Side-chain swaps in a nanobody designed against a Paenibacillus VOC family protein

The target was a VOC family protein from Paenibacillus, or possibly one domain of it.

Target sequence: MLVKGFNHLTINVKNLDKSLDFYTQILGLMIRHKGNKDPYLEWGTAWICLVEQENYSENIERKLGFDHIAFYIEEEYFMDAVKVLQENEVHIVRGPIQRGLGWTINFLDPDGIQLELHTSNLEERMKIWK

Starting nanobody, numbered sequentially like the target rather than by an antibody scheme: QVQLQESGGGLVQAGGSLRLSCAASGQTYIINSMGWFRQAPGKEREFVALIMLRRGNTYYADSVQGRFTISRDNAETTVYLQMNSLKPEDTAVYYCAAGGGIMFRNPRAYDYWGQGTQVTVSS

Predicted complex (target, then binder):
Amino acid sequence: MLVKGFNHLTINVKNLDKSLDFYTQILGLMIRHKGNKDPYLEWGTAWICLVEQENYSENIERKLGFDHIAFYIEEEYFMDAVKVLQENEVHIVRGPIQRGLGWTINFLDPDGIQLELHTSNLEERMKIWK
Amino acid sequence: QVQLQESGGGLVQAGGSLRLSCAASGQTYIINSMGWFRQAPGKEREFVALIMLRRGNTYYADSVQGRFTISRDNAETTVYLQMNSLKPEDTAVYYCAAGGGIMFRNPRAYDYWGQGTQVTVSS
Repeated sequence: MLVKGFNHLTINVKNLDKSLDFYTQILGLMIRHKGNKDPYLEWGTAWICLVEQENYSENIERKLGFDHIAFYIEEEYFMDAVKVLQENEVHIVRGPIQRGLGWTINFLDPDGIQLELHTSNLEERMKIWK
Repeated sequence: QVQLQESGGGLVQAGGSLRLSCAASGQTYIINSMGWFRQAPGKEREFVALIMLRRGNTYYADSVQGRFTISRDNAETTVYLQMNSLKPEDTAVYYCAAGGGIMFRNPRAYDYWGQGTQVTVSS
């Protein structure tokens, strides 16, 4: 009856091999199902689907809609993550930067989808946000 | 599904060297990186080293930096840990693991594990 939370994210990607390299080799997601055009990936408790759409147009203009998605990472591993992103020349949008009691870093996947790693949660944010 | 098999453990005197091997089999295309953890009696399993299988980047625990080298063969099916200048505190069961990525120090980020191989460094 009650909604139990986020279930999964589906991302359209232009080149599946390039995206699989990014998500599995750099970020460390595990392949749970390898389809021809639609693999299922797992990152902690998150389920992420990639769907190859060779003919979709890239959108470099700002539009109303989806901006980014953030994932939780424990603070003790945050700087390791930053190091990996930097050493693999991932496009960093902003960060590492402290936001309240937490740290964040925002970066792009190969198709310009913005991802964020965040060490804090809403409860902690609300304690200091005025 | 992936299986990992370690080999190369043993007894060595302080200052000596040892090379561990980890062979992966099964659906090896699903693993992104391979690495090593170790566990001494009464302690938690700790990160030692990781290599990204396609990109070749390597990461080391501070305690082994400059003494240990992780590498892989050209077929990407076997990963090695060359351990030089061994110290008694390197004594542990060494485990091969697959996974990690940006969470490379966290054992819970690894989905596949070997059985472990004992390394004992005598003074």

All structures and binding effects described here were computed, and none was measured.

1. When the binder was edited by F104L in CDR3, it was predicted to bind much less strongly than the starting design, the first incumbent. F104 had rested against the target's helical residues D80 and V84, whereas the leucine variant could not be placed reliably. Leucine is also hydrophobic, so the broad, flat ring probably supplied a fit that a branched chain could not.

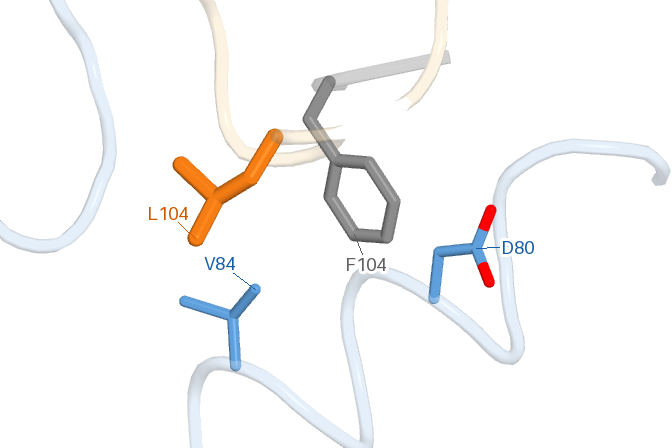
F104L beside target D80 and V84, with the old side chain in gray, the new one in orange and target residues in blue. Each close-up shows one of several predicted models, with close polar atoms joined by dashes; the description keeps to bonds found in a majority of the models.

2. F104S, at the same position, likely made the binder far looser than the incumbent in the model. No dependable pose remained. Serine is too small and polar to cover target D80 and V84 as the ring had, and together with leucine it suggested a need for a large nonpolar face here.

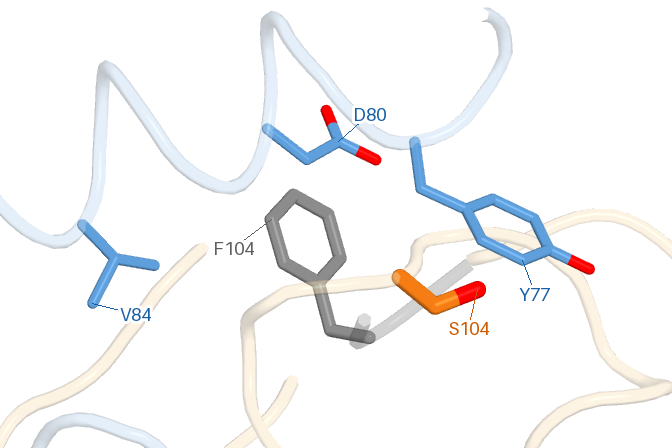
F104S with target Y77, D80 and V84.

3. With the CDR3 swap I102W, predicted binding went down. I102 had sat in a hydrophobic pocket formed by the target's L27, W43, A81, V84 and L117. Tryptophan left the binder's position uncertain, plausibly because its rigid double ring was too large for that space.

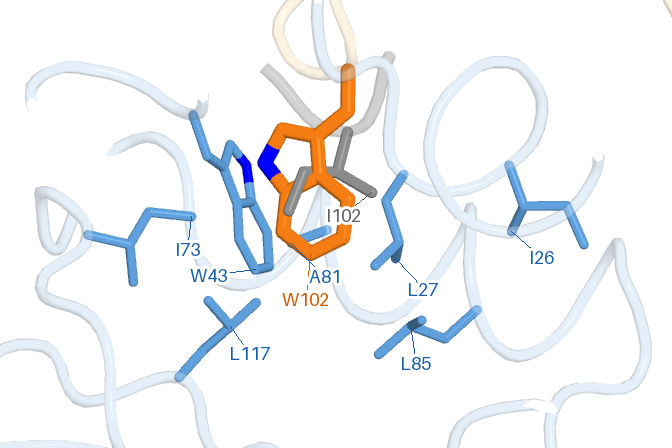
I102W among target residues including L27, W43, A81 and L117.

4. The calculation for R54L, in CDR2, gave much weaker binding. R54 had lain against the target's helical Q25 and formed a backbone hydrogen bond to it, but no trustworthy complex emerged with leucine. A nonpolar side chain may have been ill suited to this polar surface, close to the target's acidic D21.

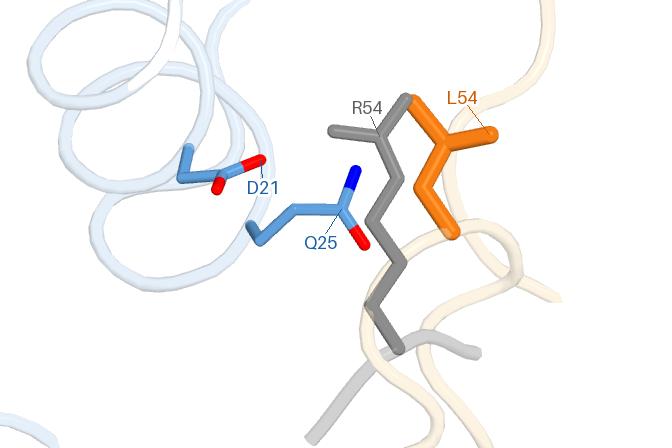
R54L near target D21 and Q25.

5. Edited instead by R54W, the binder was expected to hold the target far less strongly. The arginine's contacts with target Q25 again gave way to an unresolved pose. Since neither a compact nor a bulky hydrophobic residue had served, the missing property was probably positive charge or flexibility.

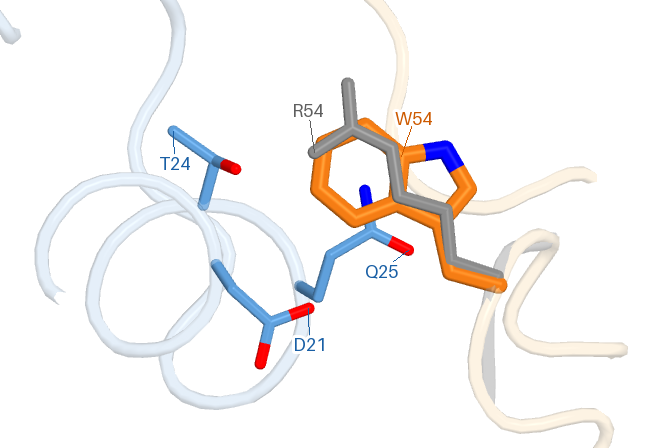
R54W, laid onto the earlier design's pose, with target D21, T24 and Q25.

6. R105I, in CDR3, likely produced a much looser binder than the incumbent, according to the prediction. R105 had packed against the target's Y77 and D80 and formed a salt bridge with D80. Isoleucine has neither the charge nor the reach for that pairing, which may explain why the variant had no convincing placement.

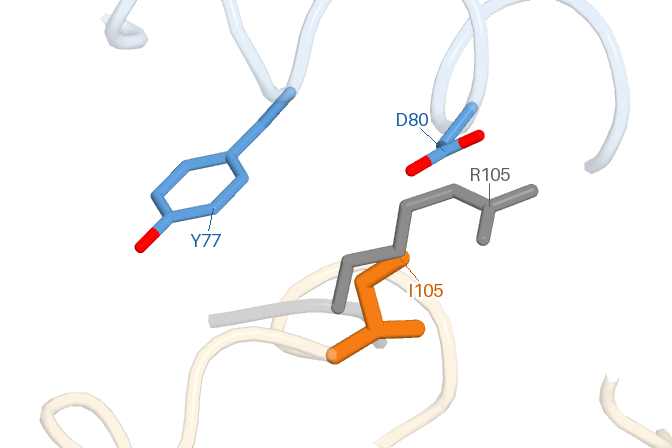
R105I beside target Y77 and D80.

7. With I102D, modelled binding fell steeply. The isoleucine's packing in the pocket around target L27, W43 and L117 was replaced by no credible arrangement. Burying a carboxylate among nonpolar groups strips it of water without offering a partner, the likely penalty here.

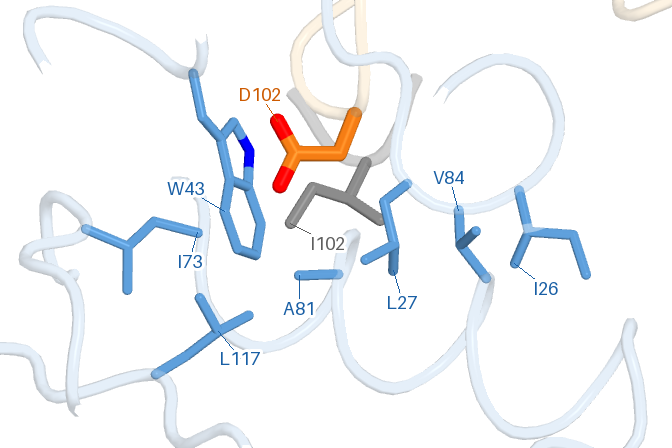
I102D among target residues including L27, W43, V84 and L117.

8. The calculation for R54K gave tighter binding, and this variant became the incumbent. K54 still lay against target Q25, although the backbone hydrogen bond was absent from this model. Lysine preserved the flexible, positively charged chain that leucine and tryptophan lacked, which may be why it was tolerated. The contacts did not explain its advantage over arginine.

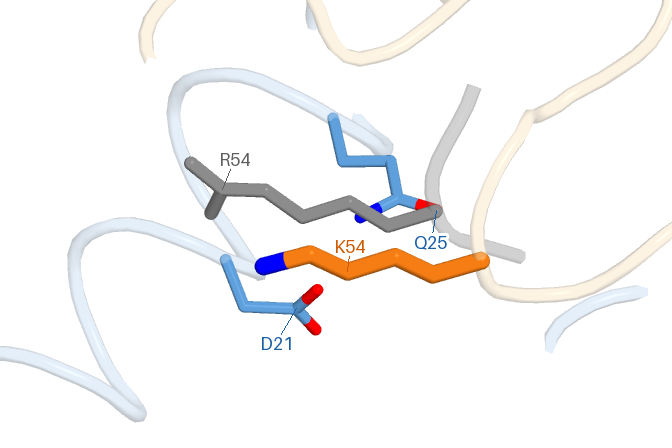
R54K near target D21 and Q25.

9. When I102N was introduced into the new incumbent, it was predicted to bind far less strongly. I102 had filled its pocket and by now also made a main-chain hydrogen bond with target I26, but the asparagine variant could not be positioned with any certainty. Asparagine is neutral, so polarity and lost nonpolar packing seemed sufficient to spoil this site even without aspartate's charge.

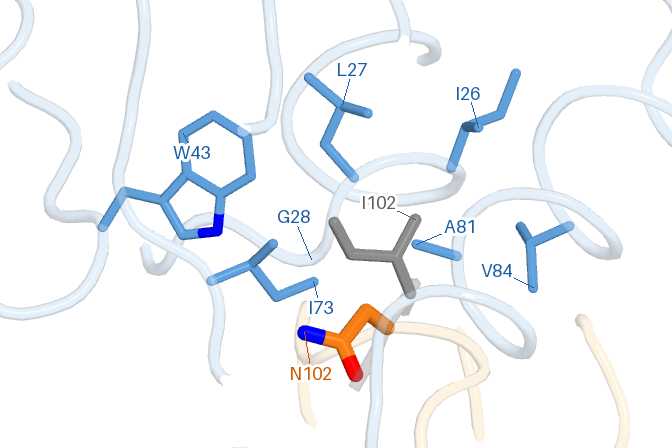
I102N, laid onto the earlier design's pose, with target residues including I26, L27, W43 and A81.

10. M103Q, in CDR3, likely made the binder tighter in the model, and it was carried forward alongside K54. M103 had touched the target's loop residue I73 and helical Y77, whereas Q103 touched only I73. The neighbouring binder residue I102 gained main-chain hydrogen bonds with target L27 and A81, while binder I30 lost contact with target I31. The benefit may therefore have been indirect, with glutamine letting the loop seat I102 more closely.

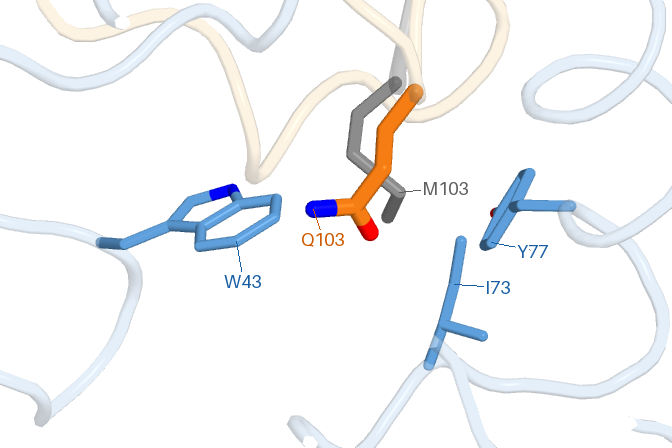
M103Q with target W43, I73 and Y77.

11. With D111Y, also in CDR3, predicted binding went up, and the swap joined the incumbent. Both aspartate and tyrosine lay against M30 on a target strand, but an aromatic ring is generally a better partner for methionine than a carboxylate is. Binder I30 also regained target I31, and binder I102 reached target L85. The gain could have come from the ring, the removal of charge or these distant adjustments.

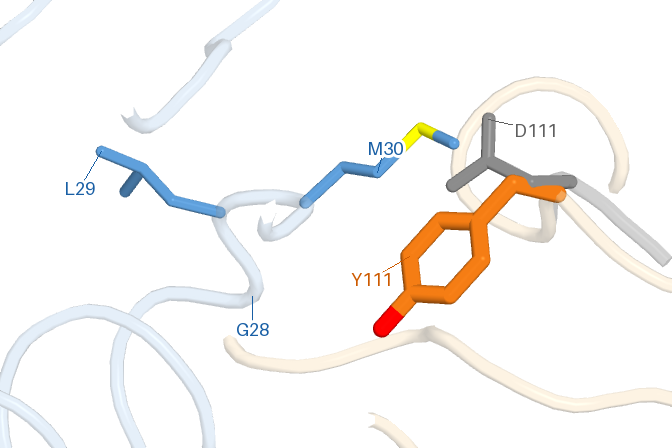
D111Y beside target G28, L29 and M30.

12. The calculation for Q103G gave weaker binding than the incumbent. Glycine kept no lasting contact where glutamine had met target I73, and binder I102 lost its hydrogen bond with target A81 and its packing against L85. A new salt bridge from binder R108 to target E74 did not make up the difference. A side chain at 103 thus appeared to help steady the loop around I102.

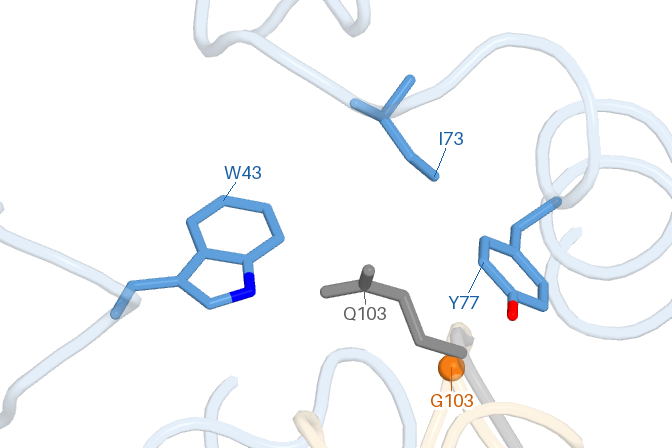
Q103G with target W43, I73 and Y77.

13. Edited by R105K, the binder was expected to bind about as strongly as the incumbent, which stayed in place. Lysine reproduced both the packing against target Y77 and D80 and the salt bridge with D80. Set beside the isoleucine result, this suggested that a long, positively charged chain mattered more than arginine's particular head group.

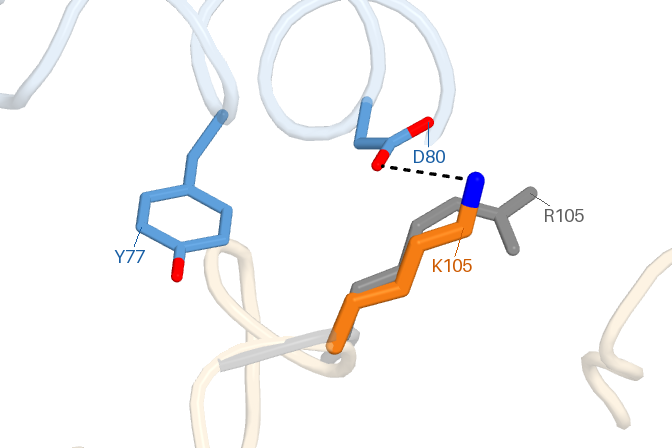
R105K beside target Y77 and D80.

14. N57L, in CDR2, likely left the binder neither tighter nor looser in the prediction, and it was not retained. N57 had been hydrogen-bonded to the target's helical N88, and leucine simply leaned against that residue. Either the bond contributed little or the new packing roughly offset its loss.

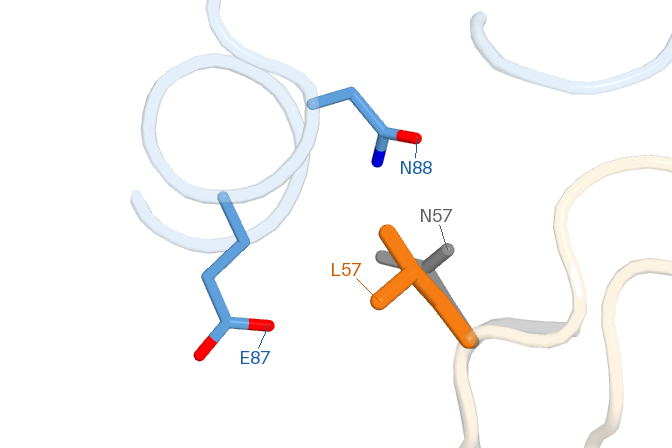
N57L near target E87 and N88.

15. With the CDR2 swap M52L, modelled binding stayed about level, and the incumbent was kept. Methionine had spanned target Q25 and N88, while the shorter leucine reached only Q25. The contact with N88 therefore seemed dispensable, at least when another hydrophobic side chain occupied the position.

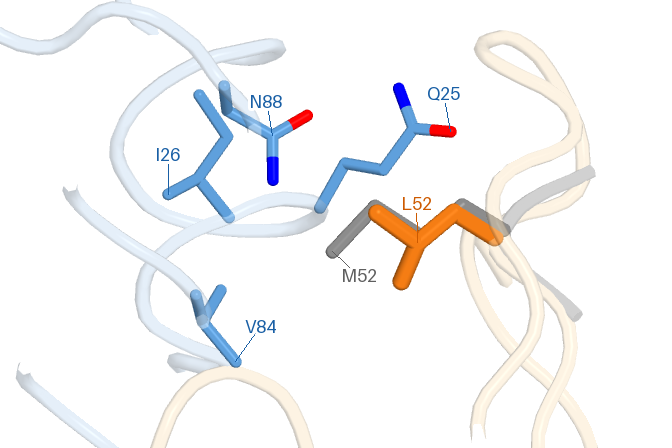
M52L with target Q25, I26, V84 and N88.

16. The calculation for I102F gave weaker binding. Phenylalanine touched the same pocket residues as isoleucine, but the main-chain hydrogen bonds with target L27 and A81 disappeared, leaving the one with I26. Binder K54 picked up packing against target Q25, which did not compensate. The ring probably kept the loop from settling fully, in keeping with the size limit suggested by tryptophan.

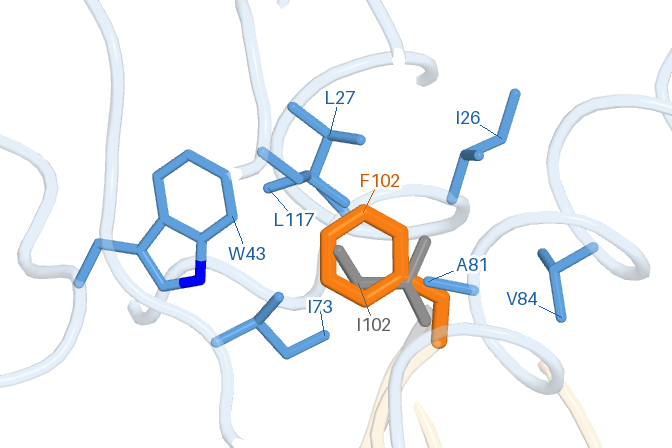
I102F among target residues including I26, L27, W43 and A81.

17. When the binder was edited by Y111W, it was predicted to bind about as strongly as before, so tyrosine remained. Tryptophan lay against target M30 just as tyrosine had. Either aromatic residue apparently covered the methionine adequately, and the larger ring brought no evident benefit.

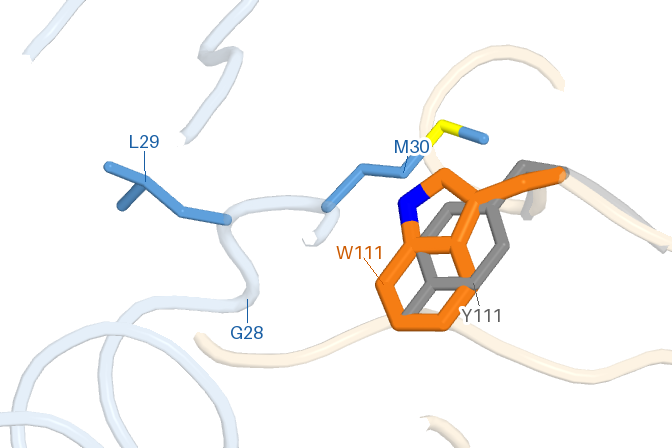
Y111W beside target G28, L29 and M30.

The best design was the incumbent established in round 11, carrying R54K, M103Q and D111Y. It was predicted to bind far more strongly than the starting nanobody, and its interface was modelled with confidence.

Final sequence: QVQLQESGGGLVQAGGSLRLSCAASGQTYIINSMGWFRQAPGKEREFVALIMLKRGNTYYADSVQGRFTISRDNAETTVYLQMNSLKPEDTAVYYCAAGGGIQFRNPRAYYYWGQGTQVTVSS

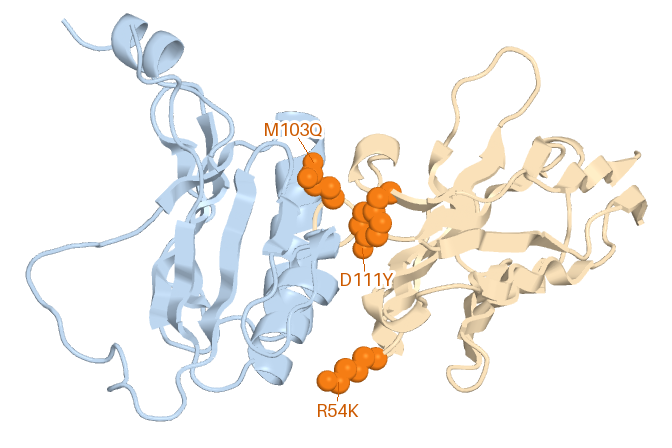
The whole final complex, with the target in pale blue, the binder in pale orange and the side chains that differ from the start as orange spheres.

For this target, the predictions favored an interface centred on CDR3. Binder position 102 called for a medium-sized aliphatic side chain, with isoleucine filling the pocket of target L27, W43, A81, V84, L85 and L117. Position 104 did best with phenylalanine over target D80 and V84, and position 105 with arginine or lysine paired with D80. Glutamine was preferred at 103, beside target I73, and tyrosine or tryptophan at 111, against target M30.

In CDR2, the predictions favored a flexible, positively charged residue at 54 beside target Q25, with lysine ahead of arginine, while 52 and 57 each tolerated leucine. Other binder contacts in the final model went untested, including the R55 salt bridge with target D21 and the Y59 hydrogen bonds to target E87 and N88. On the computed evidence, the choices to avoid were polar, charged or aromatic residues at 102, glycine at 103, smaller non-aromatic residues at 104, aspartate at 111, and hydrophobic replacements for the positive charges at 54 and 105.